Engineer: The target is the DjlA N-terminal domain-containing co-chaperone protein from Bacteroidales.

Target sequence: MFLSSLNPTEKGNFMKLAVAVTKANGVVEESEKQMLSAYANEMQISLCCLKEQGNTAEIIEQFAKKSTTQIKRIVFLELLALAFADGNYAIDEKALIQQLAEAFDIDPNFIEQAINLEDAYVAAYMSLVNLVEKGE

Starting minibinder: MSEEEEKREALREIVRDVRRIVRIQKRAGALDPRFVLLAAYVFARRKGELELVRKVMREVTPYM

Structure prediction before any mutation:
């Protein structure tokens, strides 16, 4: 979505976080490559330099300490979808949301609005897909 | 319907809808893997089956 808004340090840290999240056991290799490539493409950075991994908690703490509220909100949105694609963050969305909200100091009103807007965004897209396919 | 049957049904429905997104995006030459993941996540969340997101992505990736 808005990953190009990150500064160069933040882009590198996000990619380290994304690689760490997706390298866990059981991740689909091709899906992992496509997602990492999509992130790198949006941020206009190379994947070749991302062999080093911090753990996710350390990278999250760096964002919490050093990044603006706006950047932390962007990273929050991307982490939710990414964590569930990997399958290593078990399936308690509430616990993950709470962990990220505490680390990033995100208020409950933002979280509620973000969830509702993601729902509406995807629903609107599917409505357009349905409209285009009508009568097929 | 057992819990396992409900999950299999949910998986089929989500994969069907996500594959529709992939198909129309590819026709447009505008495949967006990040939106595909977001859609899989949203559809799985709506069904209370977030554990399915990884399976959905595994099933749709060959079509991307």
């Amino acid at each position: 979505m808005f990953l190009s808004s990150l500064n160069p340090t933040e882009k590198g840290n996000f990619m380290k976080l994304a690689v760490a999240v997706t390298k866990a056991n059981g991740v689909v290799e091709e899906s992992e490559k496509q997602m990492l490539s999509a992130y790198a493409n949006e941020m206009q950075i190379s994947l070749c330099c991302l062999k080093e991994q911090g753990n996710t908690a350390e990278i999250i703490e760096q964002f919490a300490k050093k990044s603006t509220t706006q950047i932390k909100r962007i990273v929050f949105l991307e982490l939710l979808a990414l964590a569930f694609a990997d399958g290593n963050y078990a399936i308690d969305e509430k616990a993950l949301i709470q962990q990220l909200a505490e680390a990033f100091d995100i208020d409950p009103n933002f979280i509620e609005q973000a969830i509702n807007l993601e729902d509406a965004y995807v629903a609107a897209y599917m409505s357009l897909v349905n409209l285009v396919e009508k009568g097929e | 319907m057992s819990e396992e049957e409900e999950k299999r049904e949910a998986l089929r429905e989500i994969v069907r809808d996500v594959r529709r997104i992939v198909r129309i995006q590819k026709r447009a030459g505008a495949l967006d893997p990040r939106f595909v993941l977001l859609a899989a996540y949203v559809f799985a969340r709506r069904k209370g089956e977030l554990e399915l997101v990884r399976k959905v992505m595994r099933e749709v990736t060959p079509y991307m």

Analyst: All structures and binding outcomes discussed here are computed rather than measured.

Engineer: The first candidate is R34M/A39D/L50M. Binder R34, in helix 2, lies against target M35, A38 and Y39 and forms salt bridges with E42 and E78. Binder A39 grazes target V122, and L50, in helix 3, meets target F84 and E93. Does binding improve, suffer or hold?

Analyst: It likely suffers badly, and no reliable binding pose emerges. Losing the arginine's salt bridges or placing an acid beside a valine could each be costly, but their effects cannot be separated.

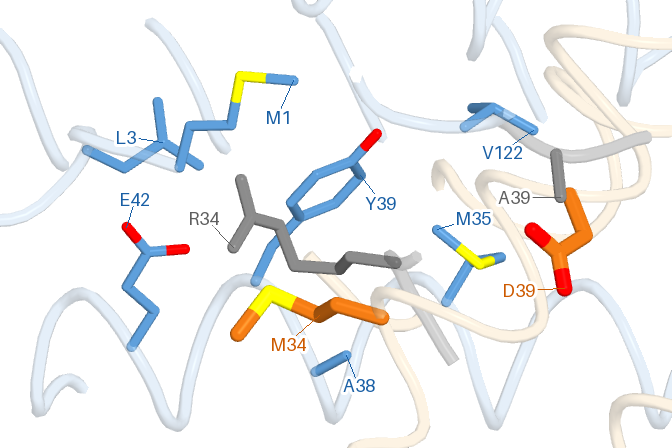
R34M and A39D laid onto the earlier pose near target M35, Y39, E42 and V122, with old side chains gray, new ones orange and target residues blue. Only one of the repeated predictions is pictured each time, with dashes for its possible hydrogen bonds; the discussion ignores those that don't recur across predictions.

Engineer: Next is I21Y/F43M/V53F. Binder I21, in helix 1, contacts target Y125 and M126, F43 contacts target V122 and M126, and V53 contacts target F84 and A85. Is this a weaker or stronger partner?

Analyst: Far weaker, the prediction suggests, with no dependable pose. The aromatic rings at 21 and 53 may be too bulky, though neither is tested alone.

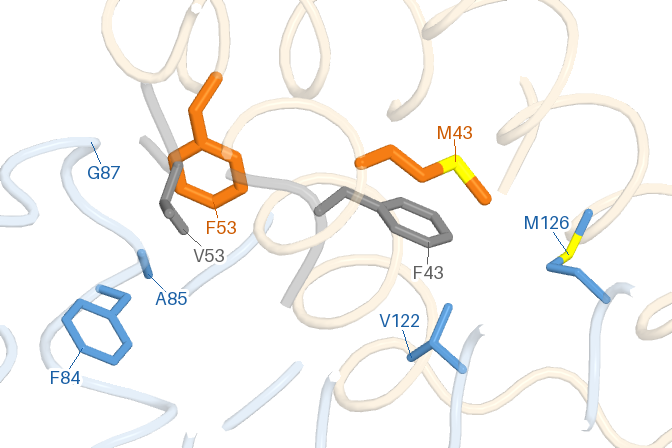
V53F and F43M with target F84, A85, V122 and M126.

Engineer: Take L50M alone, replacing the leucine against target F84 and E93. It binds about as well as the starting design: true or false?

Analyst: True, as predicted. Methionine keeps the target F84 contact but not E93, so another hydrophobic side chain seems adequate. This points toward R34M, A39D or the combination as the first candidate's problem. The starting design stays.

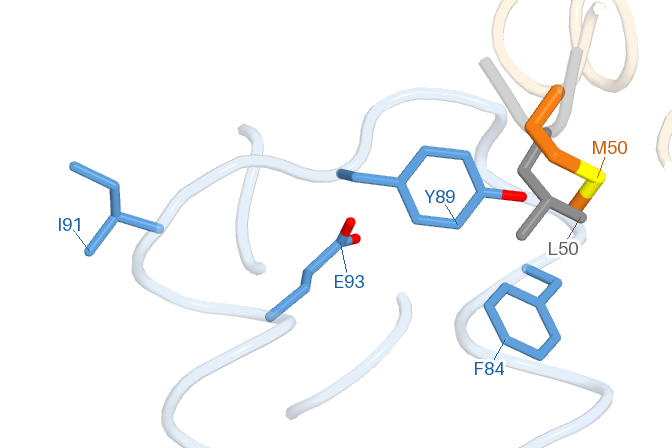
L50M with target F84 and E93.

Engineer: Binder L38, in helix 2, rests on target E118, Y121 and V122. Is L38K likely to be harmful?

Analyst: No, likely neutral, and it is not kept. Lysine leaves target Y121, still touches V122 and forms a salt bridge with E118. The charge pair may offset the lost packing.

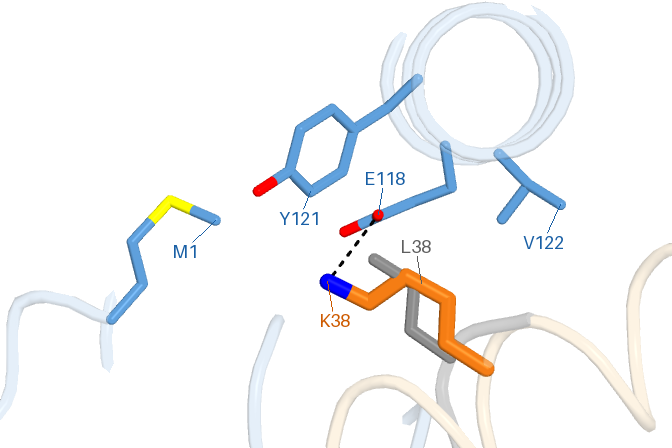
L38K with target E118, Y121 and V122.

Engineer: What do you estimate for R34E/L38M/F43V? It replaces the binder arginine paired with target E42 and E78, the leucine on target E118, Y121 and V122, and the phenylalanine on target V122 and M126.

Analyst: Binding is likely much impaired, and the complex cannot be modelled with confidence. Glutamate at 34 would face the target's acids, making repulsion plausible. Both candidates that remove this arginine fare badly, though each carries other substitutions.

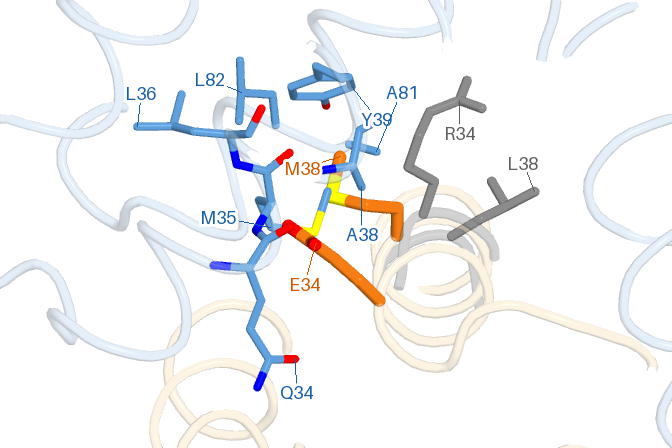
R34E and L38M laid onto the earlier pose near target M35, A38 and Y39.

Engineer: Binder R20, in helix 1, hydrogen-bonds to target N130 and pairs with E133. Is the R20E variant weaker or stronger?

Analyst: Weaker, by prediction. The glutamate makes no lasting target contact, and binder R23 also loses its salt bridge to target E133. That acid probably needs a positive partner.

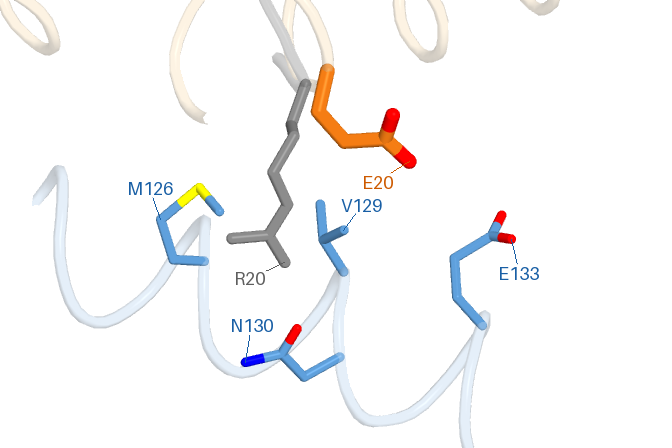
R20E with target N130 and E133.

Engineer: P33A/F43M/R45Y is all in helix 2. Binder P33 touches target A38, F43 touches target V122 and M126, and R45 lies on target I115 and hydrogen-bonds to its backbone. Is it true that binding stays about equal?

Analyst: True, in the prediction, so the starting design remains. Alanine only brushes the target, methionine retains target M126, and tyrosine lies on I115 without the hydrogen bond. This tolerance makes F43M a less likely culprit in I21Y/F43M/V53F.

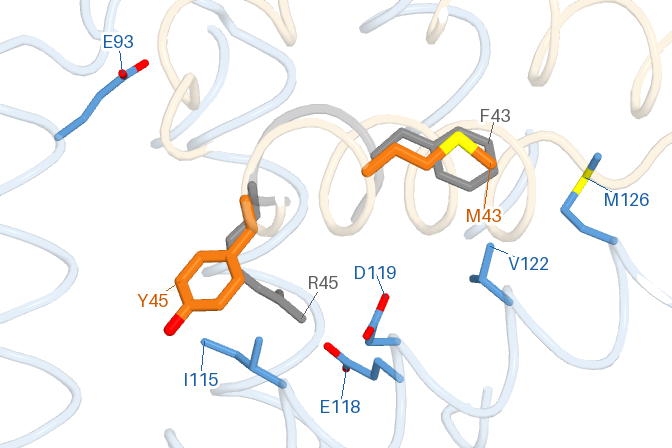
R45Y and F43M with target I115, V122 and M126.

Engineer: Binder V42, in helix 2, sits against target E118, D119 and V122. Would V42I do harm?

Analyst: No, it is likely beneficial and becomes the best design so far. Isoleucine contacts target D119 and V122, while binder L38 now reaches target F84. Some contacts fade elsewhere, but the extra carbon may fill the space more snugly.

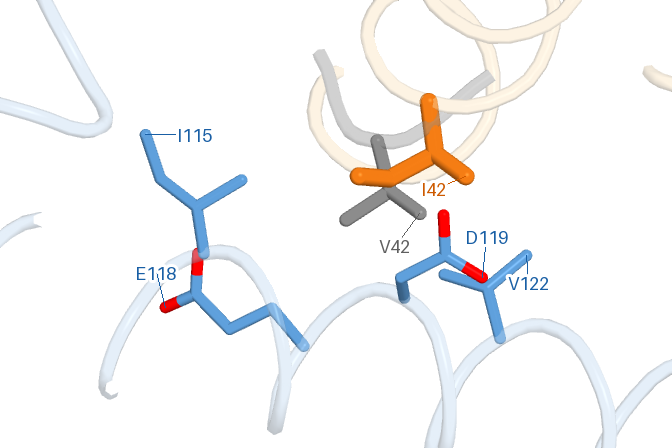
V42I with target E118, D119 and V122.

Engineer: With V42I carried forward, estimate the effect of M57R. This binder methionine, in helix 3, touches target S31.

Analyst: It likely maintains binding and is not adopted. Arginine pairs with target E29 and hydrogen-bonds to S31 and the D86 backbone. However, binder L38 loses target F84 and V122, and binder V53 loses target A85, which may cancel the polar gains.

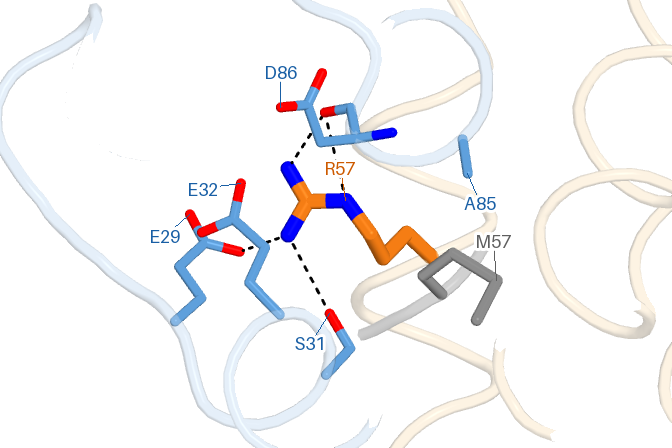
M57R with target E29, S31 and D86.

Engineer: Now I24L/F43L/R54K. Binder I24, in helix 1, contacts target V129, F43 contacts target V122 and M126, and R54, in helix 3, pairs with target E29 and D86. Weaker or stronger?

Analyst: Predicted to be stronger, so all three join V42I in the best design so far. L24 stays on target V129, L43 has no persistent target contact, and K54 pairs with target D86 while touching E29. Binder D17 gains target M126, and binder R20 gains target V129. Helix 1 may seat better, but no single substitution can take the credit.

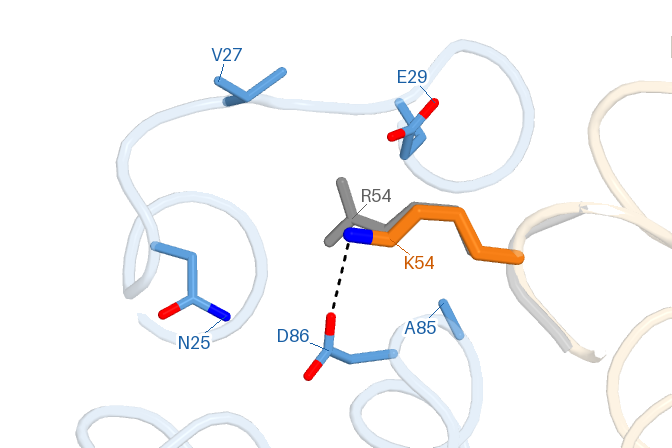
R54K with target E29 and D86.

Engineer: In F35I/L50N/R58K, binder F35 in helix 2 covers target Y121, V122 and Y125. In helix 3, L50 now only skims target G87 and N88, and R58 pairs with target E29. The variant matches the best design so far: true or false?

Analyst: False; it is expected to bind worse. K58 preserves the salt bridge and N50 skims target G87, but I35 retains only target Y125. Losing the ring's broad coverage is a plausible cause, although asparagine could also weaken helix 3.

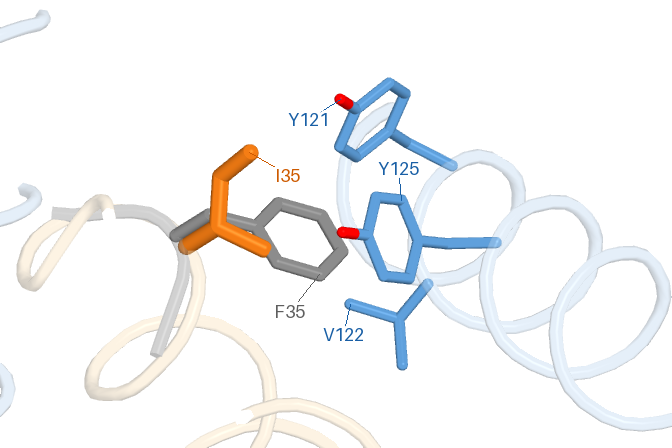
F35I with target Y121, V122 and Y125.

Engineer: Binder R20 now touches target V129 as well as bonding to N130 and E133. Is R20Y likely to hurt?

Analyst: Yes, likely harmful. Tyrosine lies against target V129 and E133, but the hydrogen bond and salt bridge disappear. Together with R20E, this suggests that the position needs arginine's charge and hydrogen bonding, beyond mere bulk.

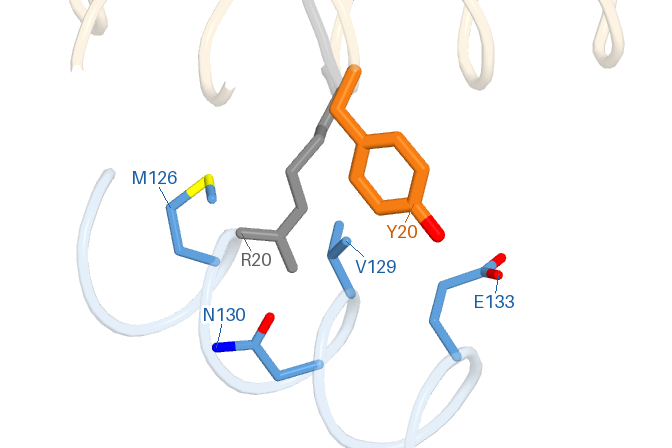
R20Y with target V129, N130 and E133.

Engineer: How would Q25I/P33W/M57D affect binding? Binder Q25, in helix 1, hydrogen-bonds to target Y125, P33 now touches target Q34, and M57 touches target S31.

Analyst: It likely impairs binding severely, leaving no trustworthy pose. Aspartate would sit near target E29 and D86, where arginine is tolerated, and tryptophan may crowd the start of helix 2. Neither explanation is isolated.

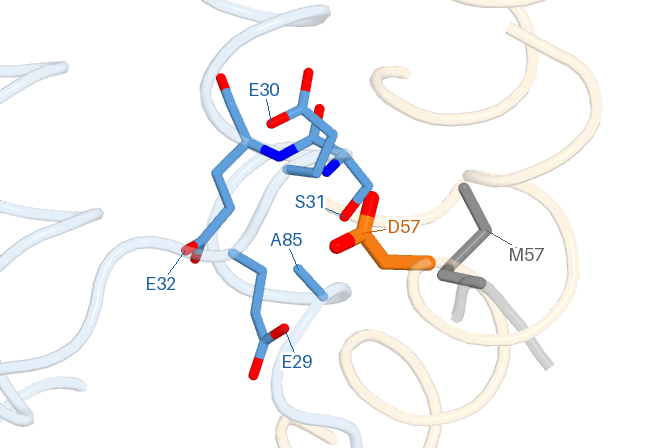
M57D laid onto the earlier pose near target E29, E30 and S31.

Engineer: Binder L37, in helix 2, nestles against target M35, F84 and A85. Does L37I make a weaker or stronger partner?

Analyst: Weaker, as modelled. Isoleucine keeps those neighbours and adds target S31, while binder R34 loses target A38. The contacts don't clearly explain the drop; branching nearer the backbone may suit this site less well.

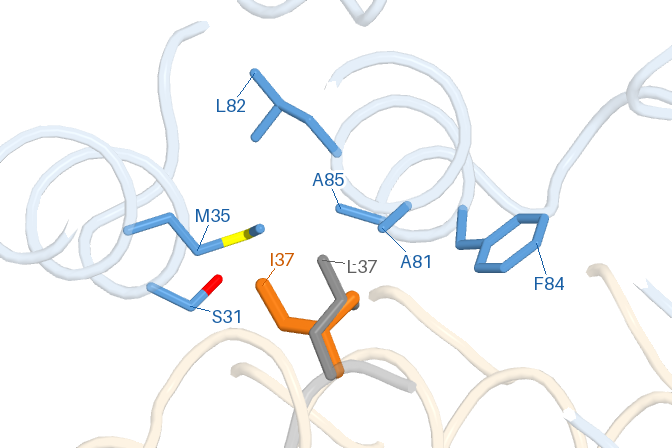
L37I with target S31, M35, F84 and A85.

Engineer: Q25M replaces the binder glutamine that hydrogen-bonds to target Y125. True or false: binding is about the same?

Analyst: True, by prediction, and the glutamine stays. Methionine rests against the target tyrosine, so nonpolar contact apparently can stand in for the hydrogen bond.

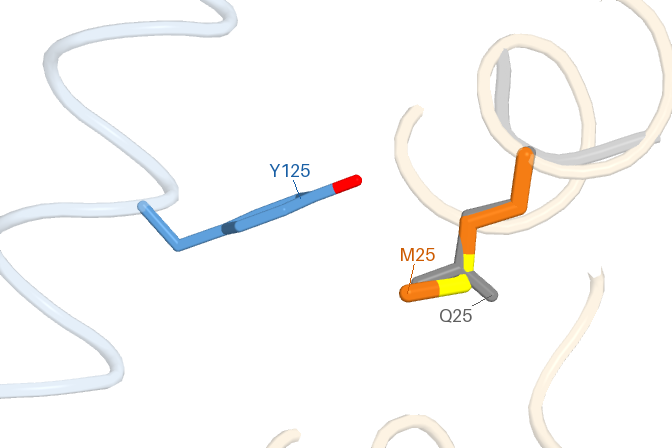
Q25M with target Y125.

Engineer: Binder I42 currently contacts target E118, D119 and V122. Is I42M likely to be detrimental?

Analyst: No, likely neutral, so isoleucine remains. Methionine also reaches target F84 and I115, while binder L37 loses target F84. The site seems to favor a hydrophobic residue larger than valine, with no further reward for extra reach.

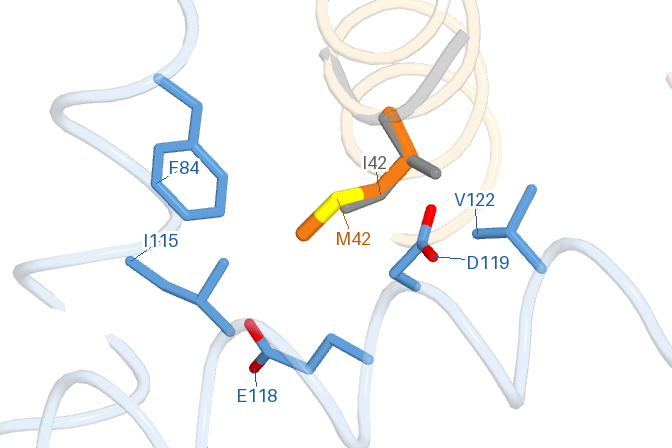
I42M with target F84, I115, E118, D119 and V122.

Engineer: Estimate the effect of I21F/I42K/R45K. Binder I21 contacts target Y125 and M126, I42 contacts target E118, D119 and V122, and R45 touches target I115 and pairs with D119.

Analyst: A large loss of binding is likely, with no convincing pose. Despite the nearby acids, lysine at 42 may be costly to bury against target V122. An aromatic at 21 is again suspect, but the substitutions are confounded.

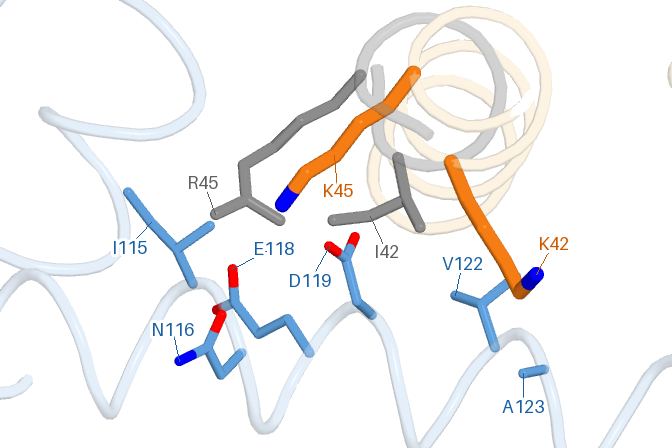
I42K and R45K with target I115, E118, D119 and V122.

Engineer: Binder L50 only grazes target G87 and N88. Is the L50G variant weaker or stronger?

Analyst: Weaker, the prediction indicates. Glycine still grazes target G87, but binder V53 loses target A85. Position 50 may support helix 3, since methionine is tolerated while glycine and asparagine, both poor helix formers, appear in designs predicted to bind worse.

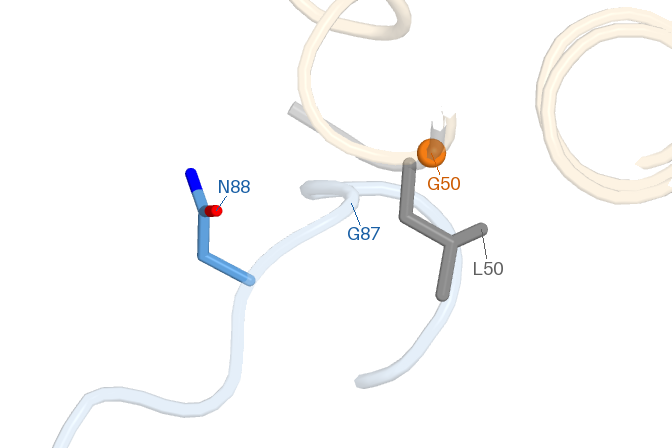
L50G with target G87 and N88.

Engineer: Which design is best overall?

Analyst: The one carrying I24L/V42I/F43L/R54K. It is predicted to bind far better than the starting design, with a confidently modelled interface.

Final sequence: MSEEEEKREALREIVRDVRRIVRLQKRAGALDPRFVLLAAYILARRKGELELVKKVMREVTPYM

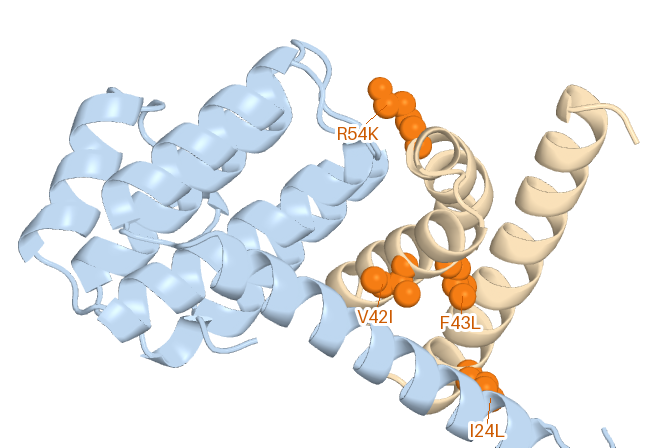
The final complex, with the target pale blue, the binder pale orange and side chains that differ from the start as orange spheres.

Engineer: What does this target want from a binder?

Analyst: The predictions favor a hydrophobic centre bordered by positive charges. On binder helix 2, that means leucine at 37 against target M35, F84 and A85, isoleucine or methionine at 42 against target V122, and probably an aromatic at 35 against target Y121 and Y125. Binder I21, L24 and V53 extend the nonpolar surface.

For charge, the clearest preference is binder R20 facing target N130 and E133. Binder R34 probably matters too, facing target E42, while basic residues at 45, 46, 54 and 58 meet target D119, D86 and E29. Binder positions 25, 38, 43 and 57 allow some variation.

The predictions argue against glutamate or tyrosine at binder position 20, isoleucine at 37 and glycine at 50. Less certainly, because they occur only in combinations, avoid acids at 34, 39 and 57, lysine at 42, and bulky aromatics at 21, 33 and 53.